A nanobody against the death-on-curing protein

The target is the death-on-curing protein from Companilactobacillus, or possibly one domain of it, and the binder is a nanobody.

Target sequence: MKNMENKLEKLTYDQIVAIHLAINDSEEITFSEKRLQSNVEFLNQFDNLNVYLTHLFCTIICDDIFAKDNIQTAIVAMDFFLRRNGYCLDLANKEEHKTIMDLVKTIQDSRELKKTELNYIQSRLADCVHPYSD

Starting nanobody: QVQLVESGGGSAQPGGSLRLSCAVSGSLLSIIAMGWFRQAPGKQRELVARIFTGVGITNYADSVKGRFTISRDNGWNTVYLQSNSLKPEDSAVYYCNVADIDVPGSSLENYWGQGTQVTVSS

Structure prediction before any mutation:
Amino acid sequence: MKNMENKLEKLTYDQIVAIHLAINDSEEITFSEKRLQSNVEFLNQFDNLNVYLTHLFCTIICDDIFAKDNIQTAIVAMDFFLRRNGYCLDLANKEEHKTIMDLVKTIQDSRELKKTELNYIQSRLADCVHPYSD
Amino acid sequence: QVQLVESGGGSAQPGGSLRLSCAVSGSLLSIIAMGWFRQAPGKQRELVARIFTGVGITNYADSVKGRFTISRDNGWNTVYLQSNSLKPEDSAVYYCNVADIDVPGSSLENYWGQGTQVTVSS
Repeated sequence: MKNMENKLEKLTYDQIVAIHLAINDSEEITFSEKRLQSNVEFLNQFDNLNVYLTHLFCTIICDDIFAKDNIQTAIVAMDFFLRRNGYCLDLANKEEHKTIMDLVKTIQDSRELKKTELNYIQSRLADCVHPYSD
Repeated sequence: QVQLVESGGGSAQPGGSLRLSCAVSGSLLSIIAMGWFRQAPGKQRELVARIFTGVGITNYADSVKGRFTISRDNGWNTVYLQSNSLKPEDSAVYYCNVADIDVPGSSLENYWGQGTQVTVSS
């Protein structure tokens, strides 16, 4: 019974779908339920915040889980996940906005992200993560 | 529980402007988006504009792009819709909306204001 105090609050399958529905105006959406389920199961193994965040971002964009709006879904999902864990993004900051959009291009241009690319993405995302206080 | 209080509706001439406001109270932690929908008589409620909290991504209906601007204050306590170059087709009841994810159930929940009438005379 270790780490109960440090347990990361992870996103569920239904939360990712709900985020996408909010972006897509709750119209009928097309996505691979099996692929999303597999990705959520894959993500559940990560207990480090920055590692989880990186894989969350990459899997939504790389795997084209939804027919459209995967970039927006990934970004909103990251911020929602972070807020549940005491952090947030600040995309009003132009430099951080550019950083995240540059990473989207890196992910989209890759057929398969290697360990070095994932480490780079993780490092750049970590620079955009801030404490959240409400 | 989220509570919404709308203001700013009324009458305008074609080409005129109105600014709608919505004061939002309650916990903001699970709110992912705030926005405005509208409903004209005999029609379904439709999205006008939406802004995603924290990240600032916006969506607009094609019919209002370039004329309407959604914004919010720094605390995300108030969301605004600046409605310029108004047309008779913009006449409707405008509803403030908050999209929230119910954490225990992991479902999308929508909260609605009471609605404010916007009337653009011809």

The site is mostly helical, spanning target residues Asp14 to Ile23 and Gln72 to Arg84, with Asp25 and Leu91 in loops. Numbering runs sequentially along each chain and follows no antibody scheme. All structures and binding changes here are a computer model's predictions, not observations. Each mutant is built on and compared with the template, the best design so far. Every replacement is in the binder.

What do L29F in CDR1 and A99K in CDR3 do to the starting design?

Prediction: Computed binding goes up, and this mutant becomes the template. Ala99 has no steady contact, whereas Lys99 reaches target Ala22 and forms a salt bridge with Asp25. Phe29 gives up the contacts Leu29 makes with target Arg83 and Tyr132, so the new charge pair is the likelier source of the gain.

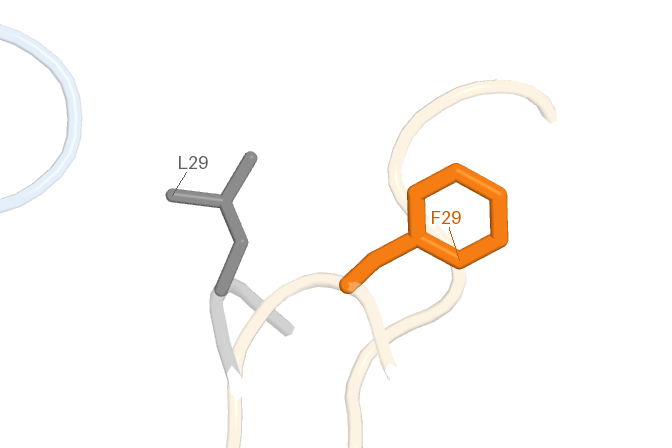
L29F, with the old binder overlaid on the new pose, the old side chain gray and the new orange; target residues, blue in these close-ups, are too distant to appear. The close-ups each come from a single predicted structure, whose polar contacts are dashed; the text follows the consensus of the predictions, so the two can differ.

What happens with K99A and L108D, both in CDR3?

Prediction: Computed binding goes down sharply. Ala99 loses the salt bridge, and Asp108 abandons the nonpolar patch of target Ala18, Leu21 and Ala22 that Leu108 covers. The pose shifts, making some new contacts but breaking binder Arg50's salt bridge to target Asp25. Either replacement could be costly.

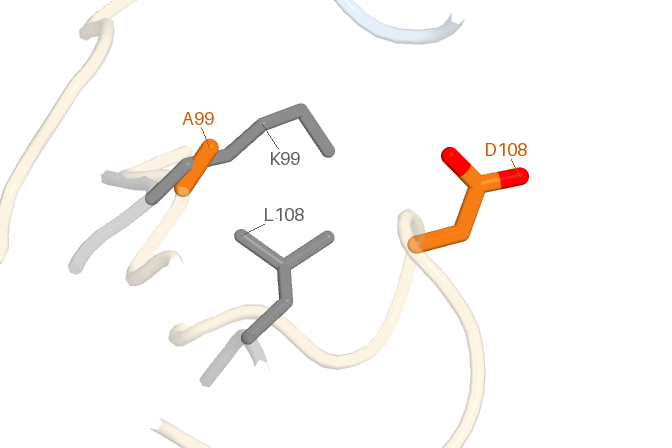
L108D and K99A, with the old binder overlaid on the new pose and no target residue near enough to draw.

How does a mutant with I57L in CDR2 and S106G in CDR3 fare?

Prediction: It comes out ahead in the prediction and becomes the template. Leu57 keeps Ile57's contacts with target Gln72 and Ile75 but loses Leu91. Gly106 trades serine's hydrogen bond to target Thr12 for a faint touch on Asp14, Gln15 and Ala18. These contacts do not explain the gain.

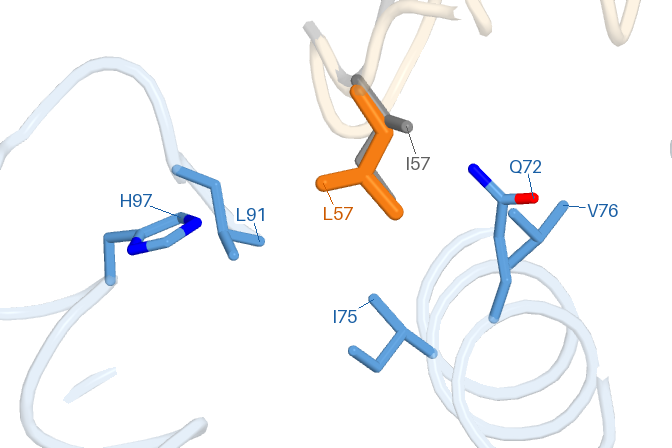
I57L beside target Gln72, Ile75, Val76 and Leu91.

What follows from S30I in CDR1 together with I101N?

Prediction: The mutant falls far behind, and the model cannot place it reliably. In the template, Ser30 touches target Phe80, and Ile101 lies against Ala18, Ile19 and Phe80. A polar amide probably suits that greasy surface poorly, though S30I may contribute.

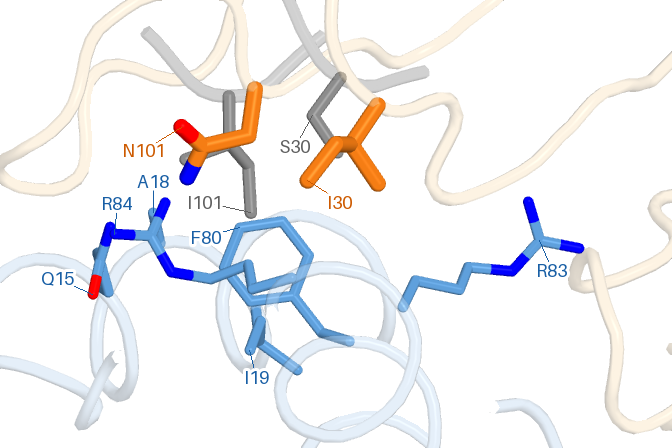
I101N and S30I with target Ala18, Ile19, Phe80 and Arg83.

What about T58G in CDR2 with I101E?

Prediction: Here too, computed binding goes down steeply. Position 58 has no steady contact before or after. Glu101 leaves target Ala18, Ile19 and Phe80 for Gln15, plausibly because burying a charge is expensive. Glycine may also loosen CDR2, where Val55 and Leu57 lose contacts.

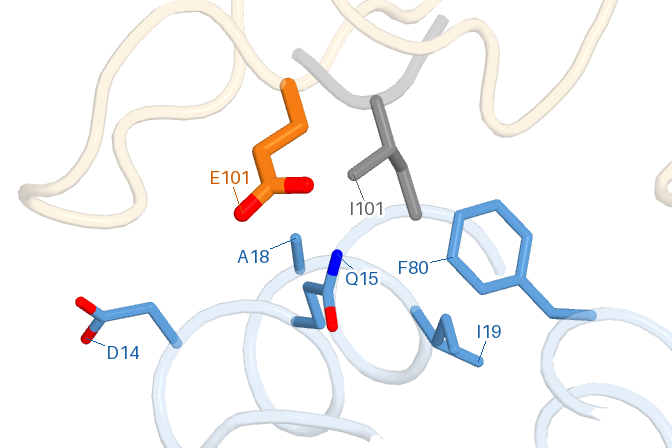
I101E near target Gln15, Ala18, Ile19 and Phe80.

How do S30T and L57K compare with the template?

Prediction: The pair comes out far behind in the prediction. Thr30 only grazes target Phe80 and Arg83. Lys57 retains target Gln72 but loses Ile75, suggesting that a charged tip is a poor substitute for leucine here. Binder Arg50 also loses its hydrogen bond to the backbone of target Ile23.

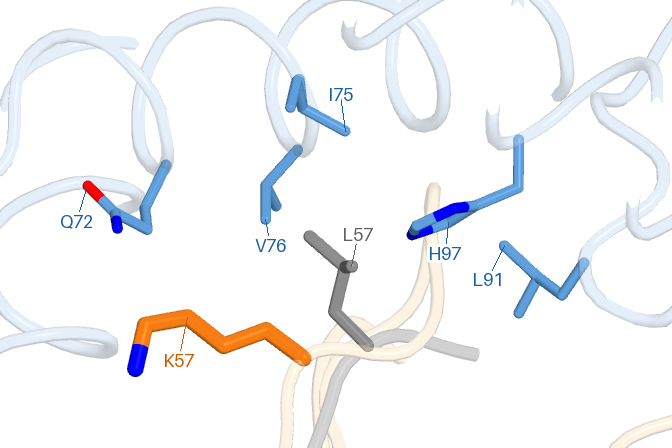
L57K beside target Gln72, Ile75 and Leu91.

What is the effect of I101L and V103A in CDR3?

Prediction: Computed binding goes down. Leu101 holds target Ile19 and Phe80 but loses Ala18, and binder Ile32 slips off target Ile19. Ala103, like valine, just brushes target Gln15 and Arg84. The drop is smaller than in the mutants with Asn101 or Glu101, which suggests that nonpolar character matters, and perhaps shape as well.

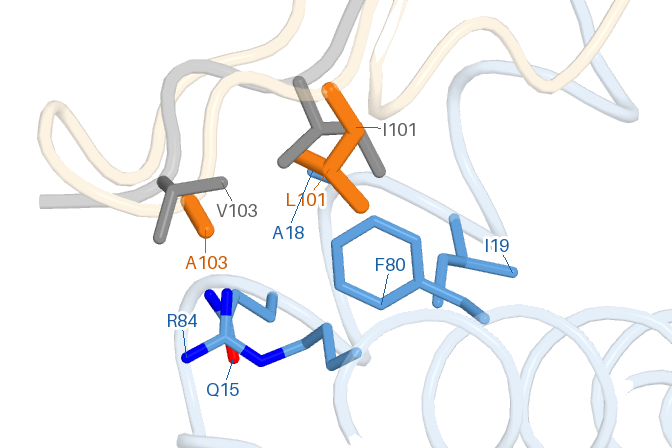
I101L and V103A with target Gln15, Ala18, Ile19, Phe80 and Arg84.

Where do G105M and L108V leave the design?

Prediction: They leave it far behind in computed binding. Met105 makes no lasting contact, where glycine skims target Asp14. The shorter Val108 reaches target Ala18 and Ala22 but misses Leu21, and binder Phe52 loses target Ala22. Thinner coverage of this helix may account for the fall.

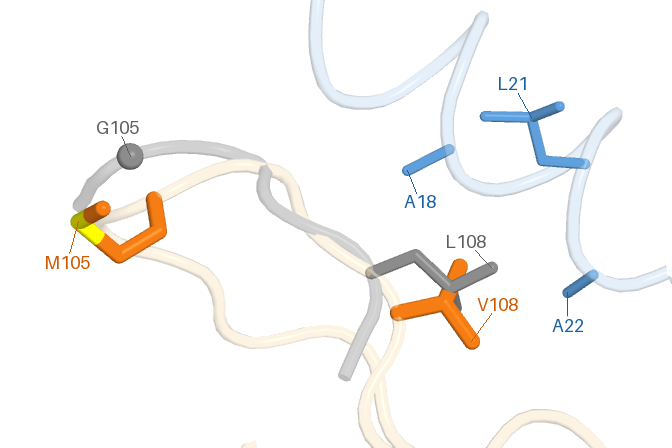
L108V and G105M with target Ala18, Leu21 and Ala22.

What if K99R is combined with L108T?

Prediction: Computed binding goes down a long way, and no dependable pose emerges. Arginine keeps the charge that Lys99 offers target Asp25 but changes its shape. Threonine is shorter and more polar than the leucine covering target Ala18, Leu21 and Ala22. Their effects cannot be separated.

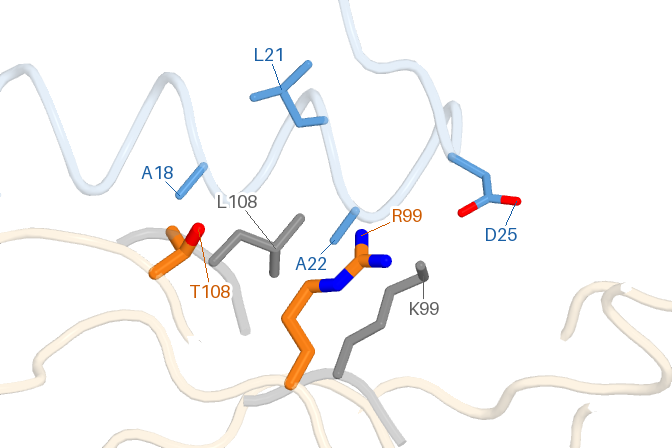
K99R and L108T with target Ala18, Leu21, Ala22 and Asp25.

How does the interface respond to I32V in CDR1 and L108W?

Prediction: This mutant comes out far behind in the prediction. Val32 touches target Val76 in place of Ile19 and Ala22. Trp108 meets target Leu21 and Asp25 but leaves Ala18 and Ala22, as though the ring were too bulky for leucine's seat. Binder Phe52 loses target Ala22 as well.

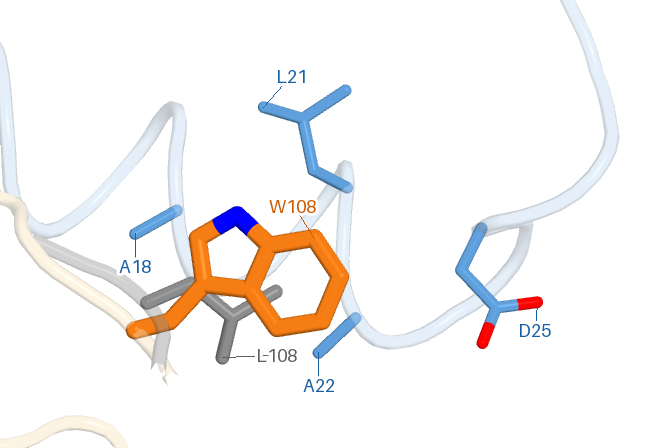
L108W beside target Ala18, Leu21, Ala22 and Asp25.

What do R50Y and G54R do in CDR2?

Prediction: Computed binding goes down heavily, with the binder's placement left uncertain. Tyrosine cannot reproduce Arg50's salt bridge to target Asp25, and its hydrogen bond to the backbone of Ile23 is at risk too. Gly54 sits at the fringe of target Asp79, Arg83 and Leu89, where arginine might be crowded or repelled by Arg83.

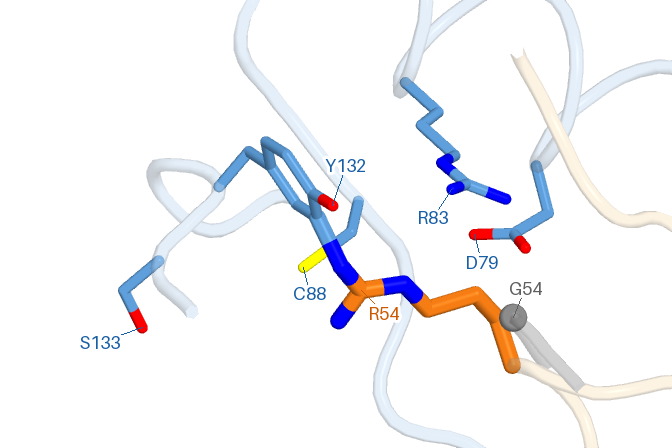
G54R near target Asp79, Arg83 and Tyr132.

What results from pairing I32V with V55I?

Prediction: The mutant comes out behind in the prediction. Val32 exchanges target Ile19 and Ala22 for Phe80. Ile55 keeps valine's contacts with target Asp79, Leu89 and Leu91 and adds Val76, but loses a backbone hydrogen bond to Asp79. Both Val32 mutants also part binder Phe52 from target Ala22, hinting that Ile32 supports that packing.

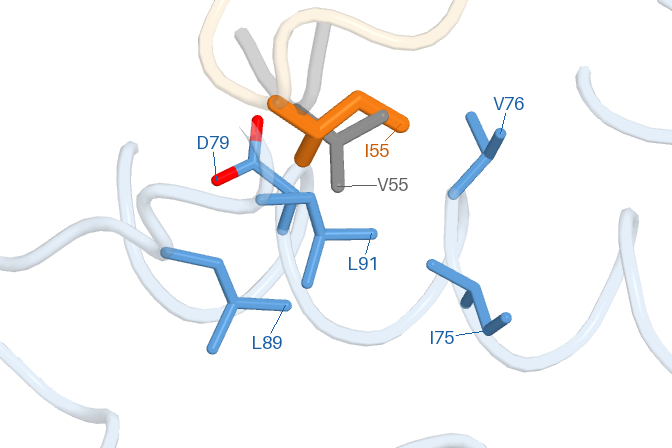
V55I beside target Val76, Asp79, Leu89 and Leu91.

How does G106S with L108V turn out?

Prediction: There is a large drop in computed binding. Ser106 rests against target Asp14 and Gln15 more fully than glycine. Val108 touches target Ala18 and Leu21 but misses Ala22, which binder Phe52 also loses. Valine has now fared badly with different partners, so it seems too short to span the patch.

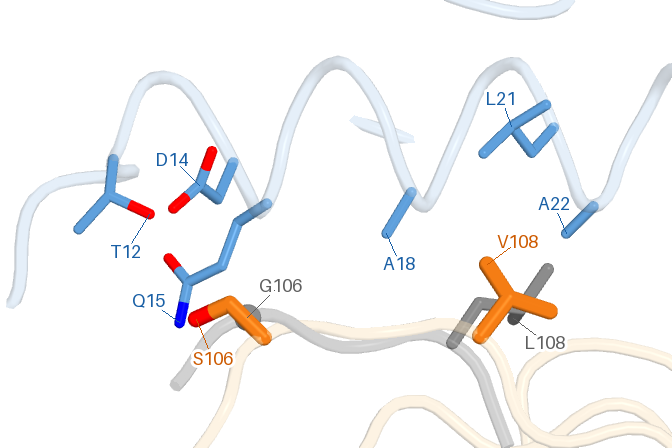
L108V and G106S with target Asp14, Gln15, Ala18, Leu21 and Ala22.

What do S30Y and I31Q bring to CDR1?

Prediction: Computed binding goes up, making this mutant the template. Tyr30 meets target Phe80, as serine does, but offers it a broad aromatic surface. Position 31 has no steady contact either way. Binder Arg50 gains a hydrogen bond to the backbone of target Ala22 and Val103 reaches target Phe80, while binder Ile32 and Ile101 leave target Ile19. The ring or this resettling may explain the gain.

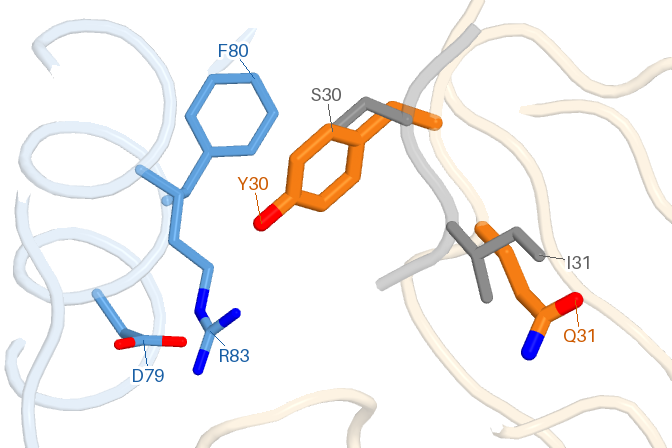
S30Y and I31Q with target Asp79, Phe80 and Arg83.

What happens when F52R accompanies G105I?

Prediction: The mutant lands far behind, without a trustworthy pose. Phe52 normally covers target Ala22, Ile23 and Val76, an unwelcoming surface for a charge. Gly105 makes a backbone hydrogen bond to target Gln15, which a branched residue could disturb by reshaping the loop.

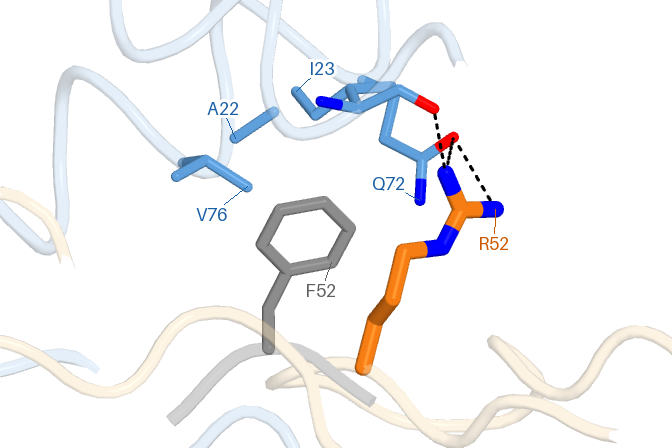
F52R beside target Ala22, Ile23, Gln72 and Val76.

How do I32L and G106W perform?

Prediction: Computed binding goes down markedly, and the model settles on no convincing arrangement. In this template Ile32 contacts target Val76, while Gly106 skims Asp14, Gln15 and Ala18. There may be no room for tryptophan so close to the helix, though leucine's different branching could also matter.

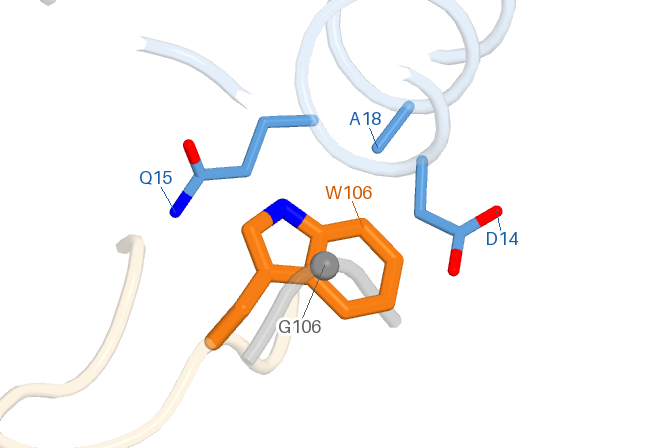
G106W near target Asp14, Gln15 and Ala18.

What is the outcome of N59I in CDR2 with P104V in CDR3?

Prediction: This mutant comes out behind in the prediction. Ile59 gives up asparagine's hydrogen bond to target Gln72 and only grazes Ile23. The backbone hydrogen bonds from binder positions 104 and 105 to target Gln15 also disappear, perhaps because proline holds the loop in shape. Gains elsewhere, including binder Ile101 returning to target Ile19, apparently do not compensate.

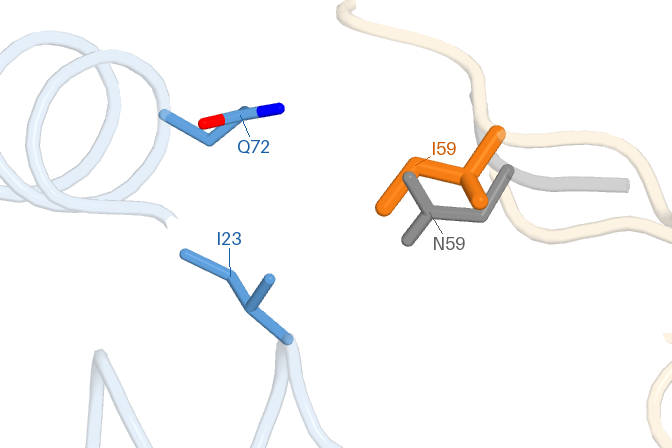
N59I beside target Ile23 and Gln72.

The best design carries L29F, S30Y, I31Q, I57L, A99K and S106G. It comes out far ahead of the starting nanobody in the prediction, with a confidently modelled interface.

Final sequence: QVQLVESGGGSAQPGGSLRLSCAVSGSLFYQIAMGWFRQAPGKQRELVARIFTGVGLTNYADSVKGRFTISRDNGWNTVYLQSNSLKPEDSAVYYCNVKDIDVPGGSLENYWGQGTQVTVSS

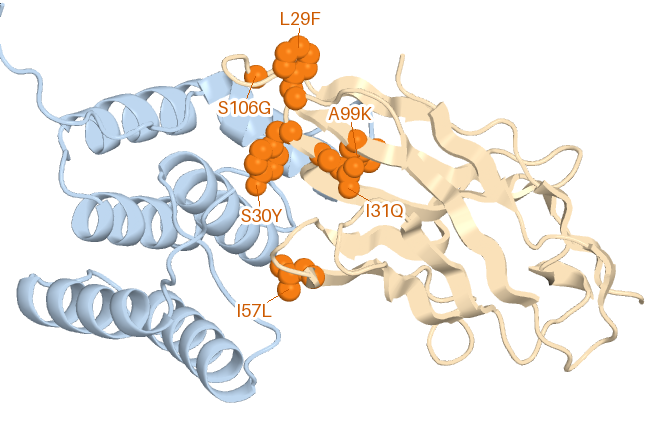
The whole final complex, with the target pale blue, the binder pale orange and side chains that differ from the start as orange spheres.

What does this target want from a binder? Since the replacements come in pairs, each preference is an inference. The predictions favor well-fitted nonpolar side chains over the helices: binder Leu108 across target Ala18, Leu21 and Ala22, Phe52 on Ala22, Ile23 and Val76, Ile101 by Ala18, and Ile32 by Val76. They also favor binder Val55 and Leu57 near target Leu91, and the ring of Tyr30 against target Phe80.

Around that core, the predictions favor positive charge from binder Arg50 and Lys99 at target Asp25, a hydrogen-bonding Asn59 at target Gln72, and a compact Pro104, Gly105 and Gly106 turn beside target Gln15. They argue against charged or polar residues at binder positions 52, 57, 101 and 108, against anything shorter or bulkier than leucine at 108, and against large side chains in place of the glycines at 54, 105 and 106.